The starting design was a 63-residue minibinder that set its β-strands and one helix against a bacterial lipid/polyisoprenoid-binding YceI-like domain-containing protein. All structures were computed models, and the binding outcomes were predicted from them rather than measured.

Target sequence: MTTTQGTTRTYQIDKSHSEVMFQVRHLLSKVRGRFSDFEGAIQFSADAPELSSVRLTIQAASIDTNQPDRDTHLRSADFFDVEQFPTLAFESTGITSGGDGRYNVAGTLTMHGVSKAVVLPVSYLGSAKDPWGNEKLGFELETTIDRKDFGLTWNAALEAGGFLVGDEVTISVSAQASAA

Starting sequence: GRKIYIWIFELTEEEFEEEKKLLKKLEEAGGKIRAQSDNLEIKLELYEKDGKKYYRSIFIYNN

A model of the two together, with the target as the first chain:
């Protein structure tokens, strides 16, 4: 008996009910932001997670820290250099169950023109129908990356030692996806 | 040409006092508030709007 090929369903990420957020230390404070323009798709099978896949494309220029002058800086060559590298992207390469609705989503994260293999710890929150009868799935994740791994190295050194901007970036995603 | 970027951090009173102490220590240790280069200026501001006090730090990056 084989269970291959026939058990996934395609879901489109619902931008209106999803958030792609980040934060990074700046001195004693944090820069918190989001990307407001993204699209993606999920092929999902709870019964056979290894058949599932995800891709996400984010427009780097949609970075939004609620400060236009800072956002202009983050779009510049000091940071994302959005004219040269207009997108961030994730493509899964393998998905395994971690139990209790948790999944380890291995894939390639491309940011600032650099691709790195990562494993995202994703929680599946379940499914529900919206008021119109459409099936929706919920997912969330929180993970950290080192921005230097992606060539995002802009900083300012302090005279007494240390650096103004932290290397570790916390990424938080809350996603809903609708059946295609 | 000159490129100036301004980063503003809205702070609680407690956070503002912590930043003030840190900047004071940095000044005492090296006599400088600015980062490694002359391309950074830091300002601490207390201001009132509609009878309420607000605290912020402002980082001016001159690239």
């Amino acid at each position: 008996m084989t269970t291959t090929q026939g058990t996934t369903r395609t879901y489109q990420i619902d931008k209106s009910h999803s958030e792609v957020m980040f934060q990074v230390r700046h001195l004693l404070s944090k820069v918190r932001g989001r990307f407001s323009d993204f699209e993606g798709a999920i092929q999902f099978s709870a019964d056979a997670p290894e058949l599932s896949s995800v891709r996400l494309t984010i427009q780097a220029a949609s970075i939004d820290t609620n400060q236009p002058d800072r956002d202009t800086h983050l779009r510049s060559a000091d940071f994302f250099d959005v004219e040269q590298f207009p997108t961030l992207a994730f493509e899964s390469t393998g998905i395994t169950s971690g139990g209790d609705g948790r999944y380890n989503v291995a894939g390639t994260l491309t940011m600032h023109g650099v691709s790195k293999a990562v494993v995202l710890p994703v929680s599946y929150l379940g499914s529900a129908k919206d008021p119109w009868g459409n099936e929706k799935l919920g997912f969330e994740l929180e993970t950290t990356i080192d921005r230097k791994d992606f060539g995002l190295t802009w900083n300012a050194a302090l005279e007494a030692g240390g650096f103004l901007v932290g290397d570790e970036v916390t990424i938080s995603v809350s996603a809903q996806a609708s059946a295609a | 040409g000159r490129k100036i970027y301004i980063w503003i951090f809205e702070l609680t009173e407690e956070e503002f006092e912590e930043e003030k102490k840190l900047l004071k220590k940095l000044e005492e240790a090296g006599g400088k508030i600015r980062a490694q280069s002359d391309n950074l200026e830091i300002k601490l501001e207390l201001y009132e709007k509609d009878g309420k006090k607000y605290y912020r730090s402002i980082f001016i990056y001159n690239n």

On the binder's first strand, W7 lay among target H26, V31, R70, H73, L74 and F79 and hydrogen-bonded to H73, flanked by the binder's Y5 and F9. In the helix, E19 and L22 rested on target L27 and L28, while F59 and Y61 of the fourth strand reached target H26 and L164. Below, residues belong to the binder unless assigned to the target.

The first variant, I6T/L11A/Q36N, was predicted to bind more tightly and became the working design. In the first strand, T6 kept the backbone hydrogen bond to target D69. In the loops, A11 gave up a marginal contact with target S29, and N36 began to graze target N155. Helix residues L26 and A29 also settled against target A160, although F59 and Y61 lost contacts with target H26. No single substitution could be credited.

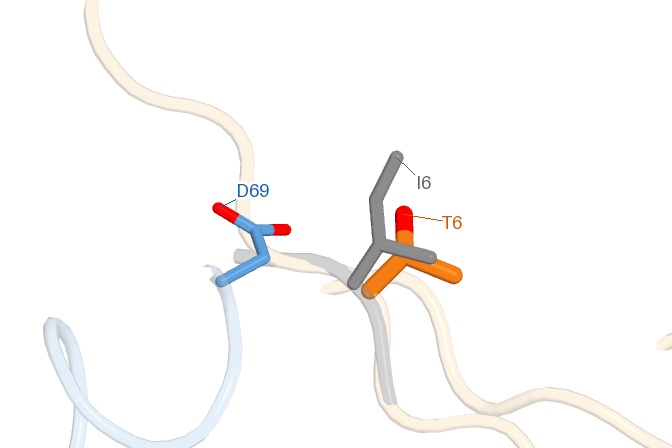
I6T beside target D69, with the old side chain in gray, the new one in orange and the target in blue. Dashes in these pictures mark polar contacts in a single prediction; the description keeps to bonds found in a majority of the models.

With W7D/E19S/L26E, predicted affinity fell sharply. The variant could not be placed reliably on the target, so its contacts were unknown. Previously, W7 had filled a largely hydrophobic pocket, E19 had bonded to the backbone of target L28, and L26 had leaned on target L158 and A160. Putting carboxylates at two nonpolar contact sites probably carried a heavy desolvation cost.

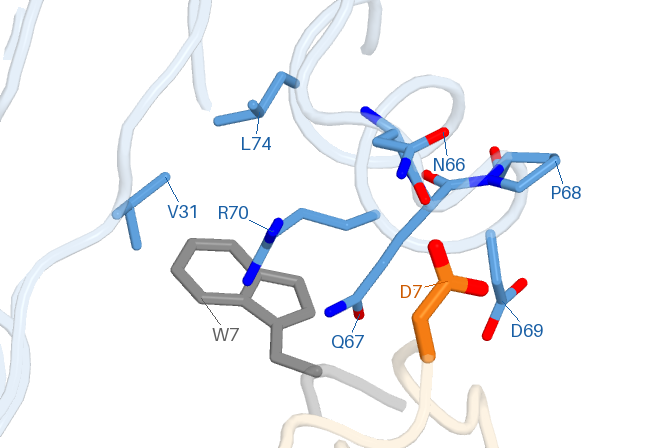
W7D, laid onto the earlier design's pose, with target V31, N66, Q67, P68, D69, R70 and L74.

L44F left predicted affinity essentially unchanged and was not kept. This third-strand position still met target L27, and the ring extended to target L164, but I42 lost its own contact with that leucine. The larger side chain seemed to redistribute packing more than add to it.

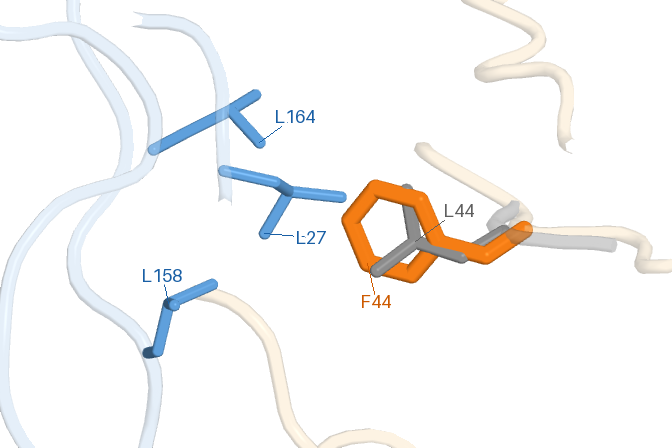
L44F with target L27, L158 and L164.

Y5E/K32A was computed to be strongly unfavorable. The loop residue A32 preserved both the backbone hydrogen bond and the packing that K32 had made with target E159. By contrast, E5 touched only target H73, whereas tyrosine had also covered target T72. The bond from T6 to target D69 disappeared, as did Y61's packing against target H73 and D78. This pattern pointed to the loss of the ring, though neither substitution was tested alone.

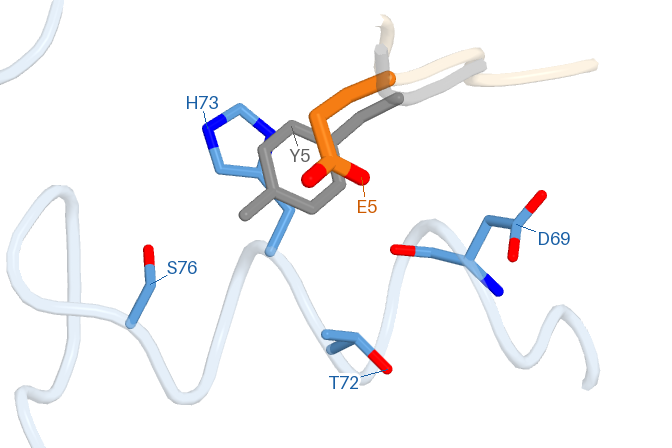
Y5E with target D69, T72, H73 and S76.

N36L/L44I made no appreciable difference to predicted binding, and the working design stood. L36 lay more fully against target N155 than asparagine had, and I44 maintained the contact with target L27. Position 44 apparently tolerated a differently branched hydrophobic side chain of the same size.

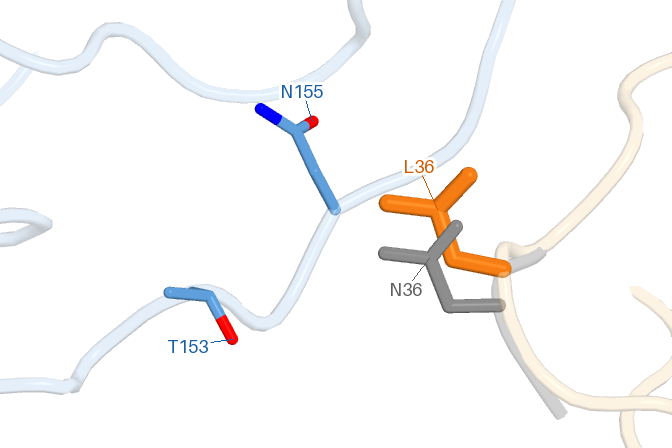
N36L with target T153 and N155.

R34N/S57Y was predicted to diminish binding. In the second strand, N34 retained the backbone pairing with target A157 but lacked the charge for arginine's salt bridge to target E159. In the fourth, Y57 exchanged serine's hydrogen bond to target H26 for packing against target H26, L27 and L164, while E19 and L22 lost contacts with target L28 and L27, respectively. Either the missing polar interactions or crowding of the helix could have been responsible.

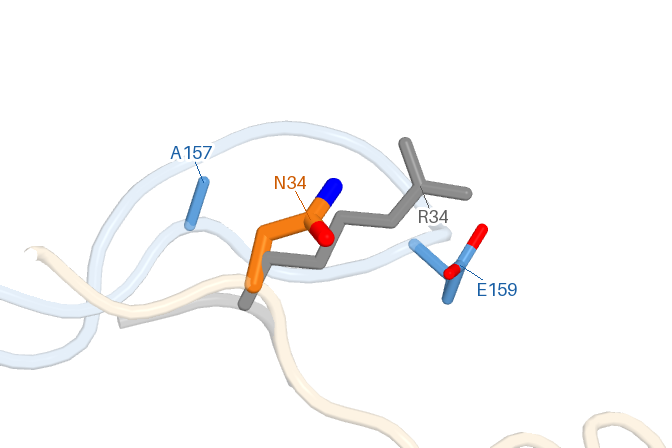
R34N with target A157 and E159.

The F9Y/L26Y variant was predicted to bind more weakly. Y9 stayed on target H26, S29 and V31 but no longer reached target K30. In the helix, Y26 only brushed target A160, where leucine had engaged both it and target L158, and A29 lost that alanine too. Tyrosine may have been too large or too polar at one or both sites.

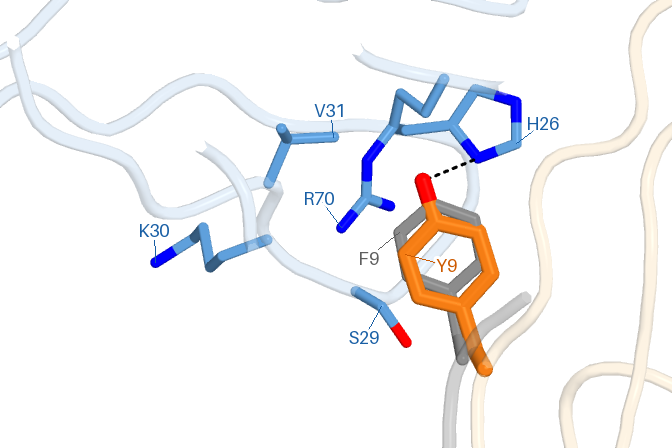
F9Y with target H26, S29, K30, V31 and R70.

Predicted affinity rose with E19H, which was carried forward. The histidine kept the hydrogen bond from the helix to the backbone of target L28 and lay against both target L27 and L28, where glutamate had met only the latter. An imidazole plausibly suited these leucines better than a carboxylate, since it offers a flat packing face as well as hydrogen bonding. Farther away, N36 gained a bond to the backbone of target T153 and a contact with target W154.

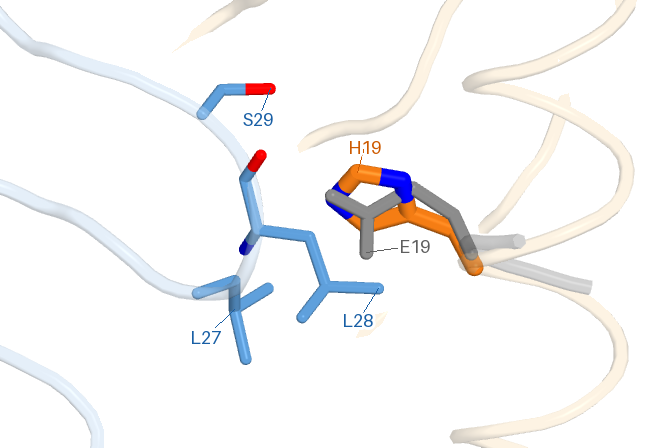
E19H with target L27, L28 and S29.

Against the new working design, Y5H/K25A/L44A was computed to be unfavorable. H5 formed a hydrogen bond to target D69 but lost target T72, and A44 was too short to hold target L27. Helix position 25 remained at the fringe, near target A160. Reduced packing at positions 5 and 44 was a plausible cause, though N36 also let go of target T153, W154 and N155.

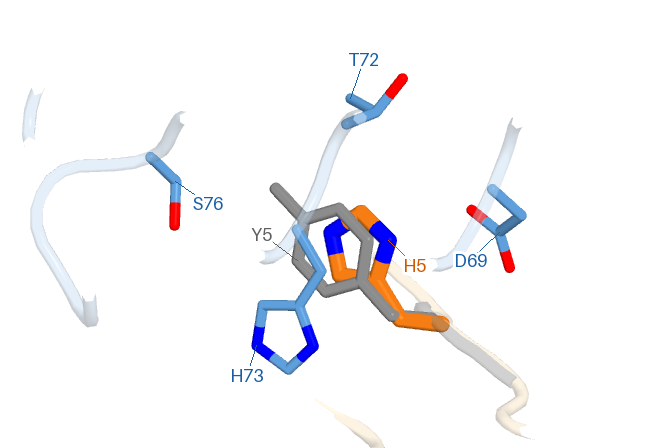
Y5H with target D69, T72, H73 and S76.

T6N/H19N lowered predicted affinity. Position 6 again kept its bond to target D69, as might be expected of a backbone interaction. N19 still touched target L28 but lost both the hydrogen bond to it and the contact with target L27, suggesting that a small amide could not stand in for the ring. The N36 contacts with target T153 to N155 were also lost.

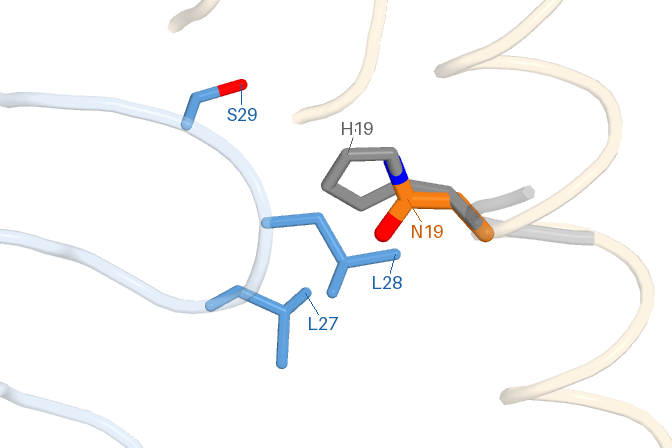
H19N with target L27, L28 and S29.

L44W was predicted to weaken binding. The indole reached target L158 and L164 in addition to target L27, yet A29 came away from target A160 and I42 from target W154. Since phenylalanine and isoleucine had been tolerated earlier, tryptophan probably exceeded the available space and made its contacts at the expense of others.

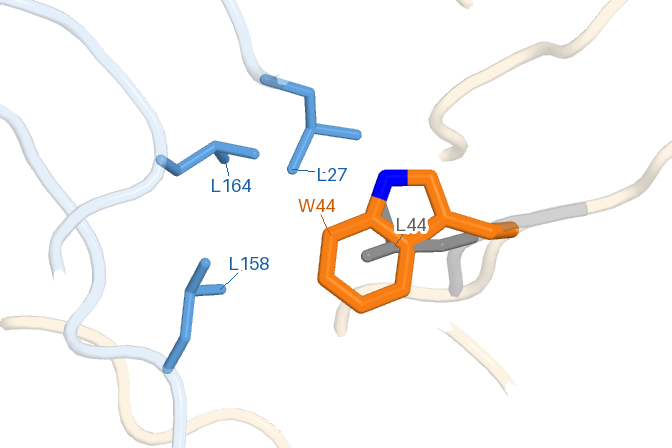
L44W with target L27, L158 and L164.

For G30H, the computed effect was unfavorable. This loop glycine had only skimmed target E159, and histidine made no lasting contact, while nearby L26 and A29 lost their hold on target E159 and A160, respectively. Glycine can adopt backbone angles that other residues disfavor, so it may have allowed the turn that positioned the end of the helix.

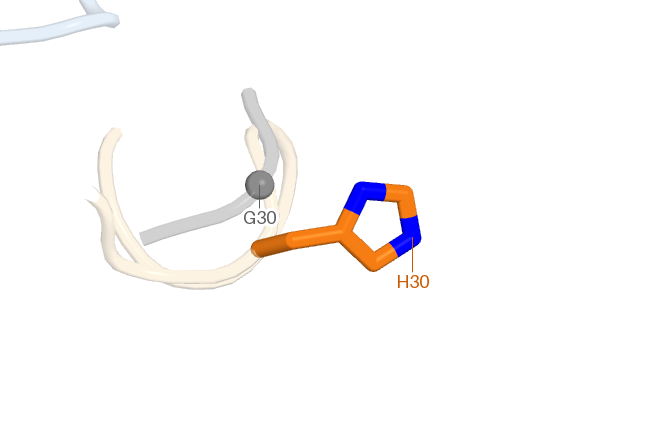
G30H, with no target residue close enough to be drawn.

R34V/I42R was predicted to bind far more weakly. V34 lost both the salt bridge to target E159 and the backbone pairing with target A157. In the third strand, I42 had sat against target W154 and L164, whereas R42 merely grazed target L27. The variant thus disrupted a strand pairing and put a charge at a hydrophobic site, and the two effects could not be separated.

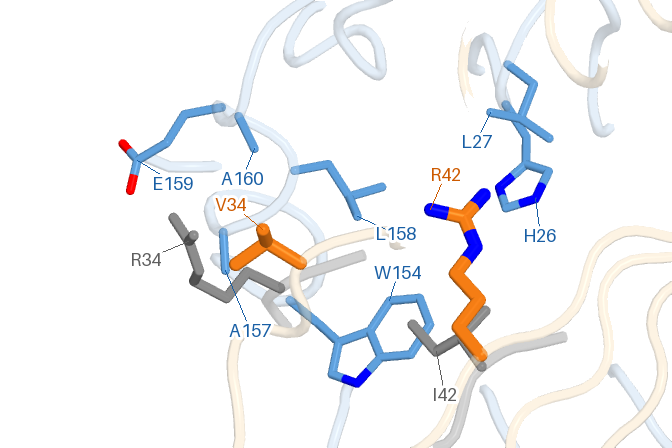
R34V/I42R with target H26, L27, W154 and A157 to A160.

Predicted affinity fell when F9T was introduced. Phenylalanine had covered target H26, S29 and V31, but threonine made only glancing contacts, and neighboring W7 lost target V31. The ring therefore appeared both to supply packing of its own and to help seat the tryptophan.

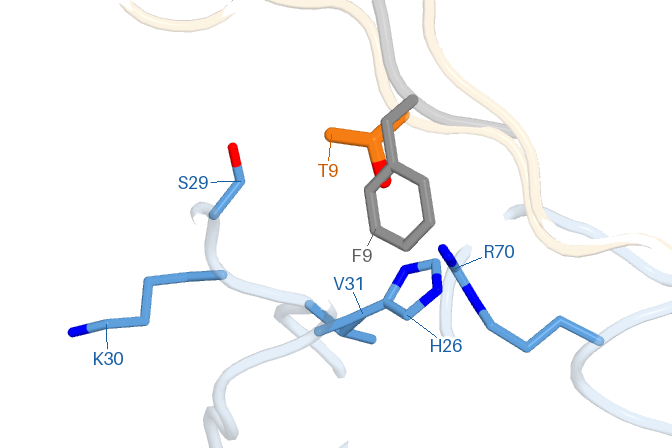
F9T with target H26, S29, K30, V31 and R70.

W7Q/I8V was predicted to diminish binding greatly. V8 preserved the backbone hydrogen bond to target Q67. Q7, however, touched and hydrogen-bonded to target R70 alone, abandoning target H26, V31, H73, L74 and F79. The vacated pocket was the likelier cause, because a flexible polar side chain cannot replace the broad nonpolar surface of an indole.

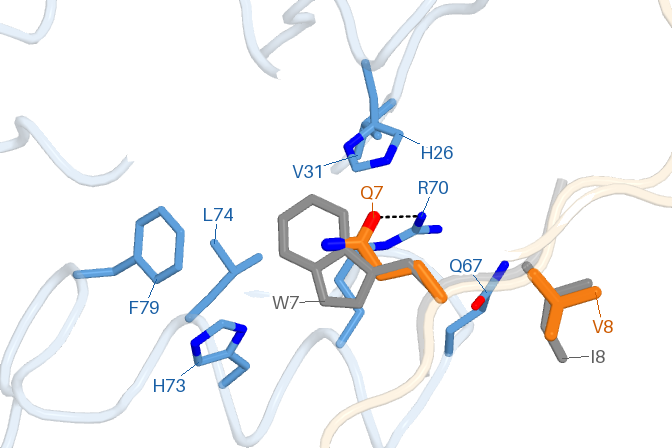
W7Q/I8V with target H26, V31, Q67, R70, H73, L74 and F79.

F9Y/L22V/L26K produced a large fall in predicted affinity. Y9 met the same target residues as phenylalanine, but the shorter V22 scarcely reached target L27 and L28, and K26 lost leucine's contacts with target L158 and E159. A29 and K32 also detached from target A160 and E159, respectively. These losses suggested that the helix needed its leucines, although a cost from Y9 could not be excluded.

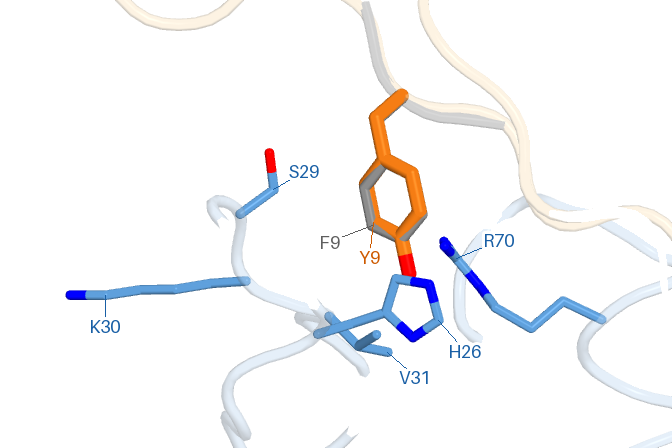
F9Y with target H26, S29, K30, V31 and R70.

A35P/S37T was predicted to boost binding and was adopted. Like the residues they replaced, P35 in the second strand only lightly touched target N155 and A156, and T37 in the following loop did the same with target D78 and W154. I42 lost its contact with target W154. The contacts did not explain the gain, though proline and a β-branched threonine may have stiffened this segment in a suitable shape.

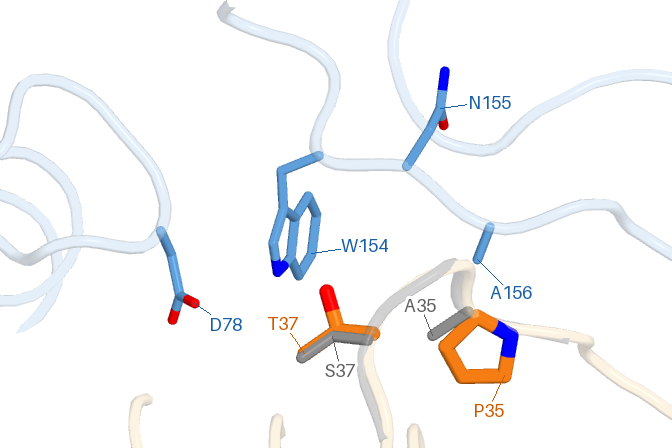
A35P/S37T with target D78, W154, N155 and A156.

This variant was the best design overall, carrying I6T/L11A/E19H/A35P/Q36N/S37T. It was predicted to bind far more tightly than the starting design, and its interface was modeled with confidence.

Final sequence: GRKIYTWIFEATEEEFEEHKKLLKKLEEAGGKIRPNTDNLEIKLELYEKDGKKYYRSIFIYNN

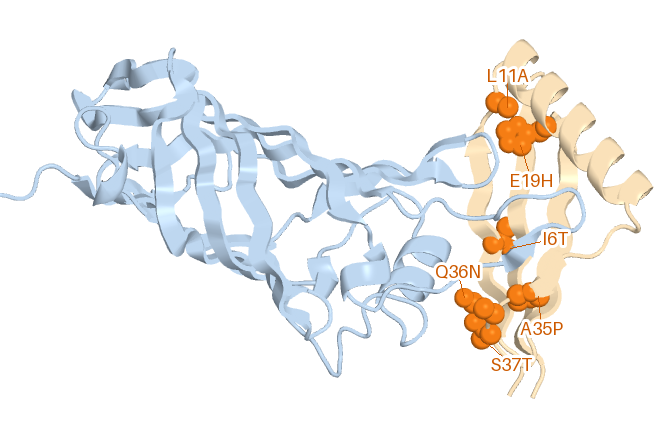
The final complex, with the target in pale blue, the binder in pale orange and side chains that differ from the start as orange spheres.

Taken together, the predictions favored an aromatic face on the first strand, with W7 in the pocket around target V31, H73, L74 and F79, and Y5 and F9 on either side. On the helix, they favored H19 against target L27 and L28, supported by leucines at positions 22 and 26. Along target N155 to E159, the preferred design paired its backbone through K32, R34 and N36, added a salt bridge from R34, and carried P35 with T37. It also kept a hydrophobic I42 on target L164, a medium-sized hydrophobic residue at position 44 on target L27, and a small hydrogen-bonding S57 beside target H26.

The predictions disfavored smaller polar replacements for the first-strand aromatics, tryptophan at position 44 and histidine in place of G30. They also weighed against charges at the hydrophobic positions 7, 26 and 42, although that evidence came only from combined substitutions.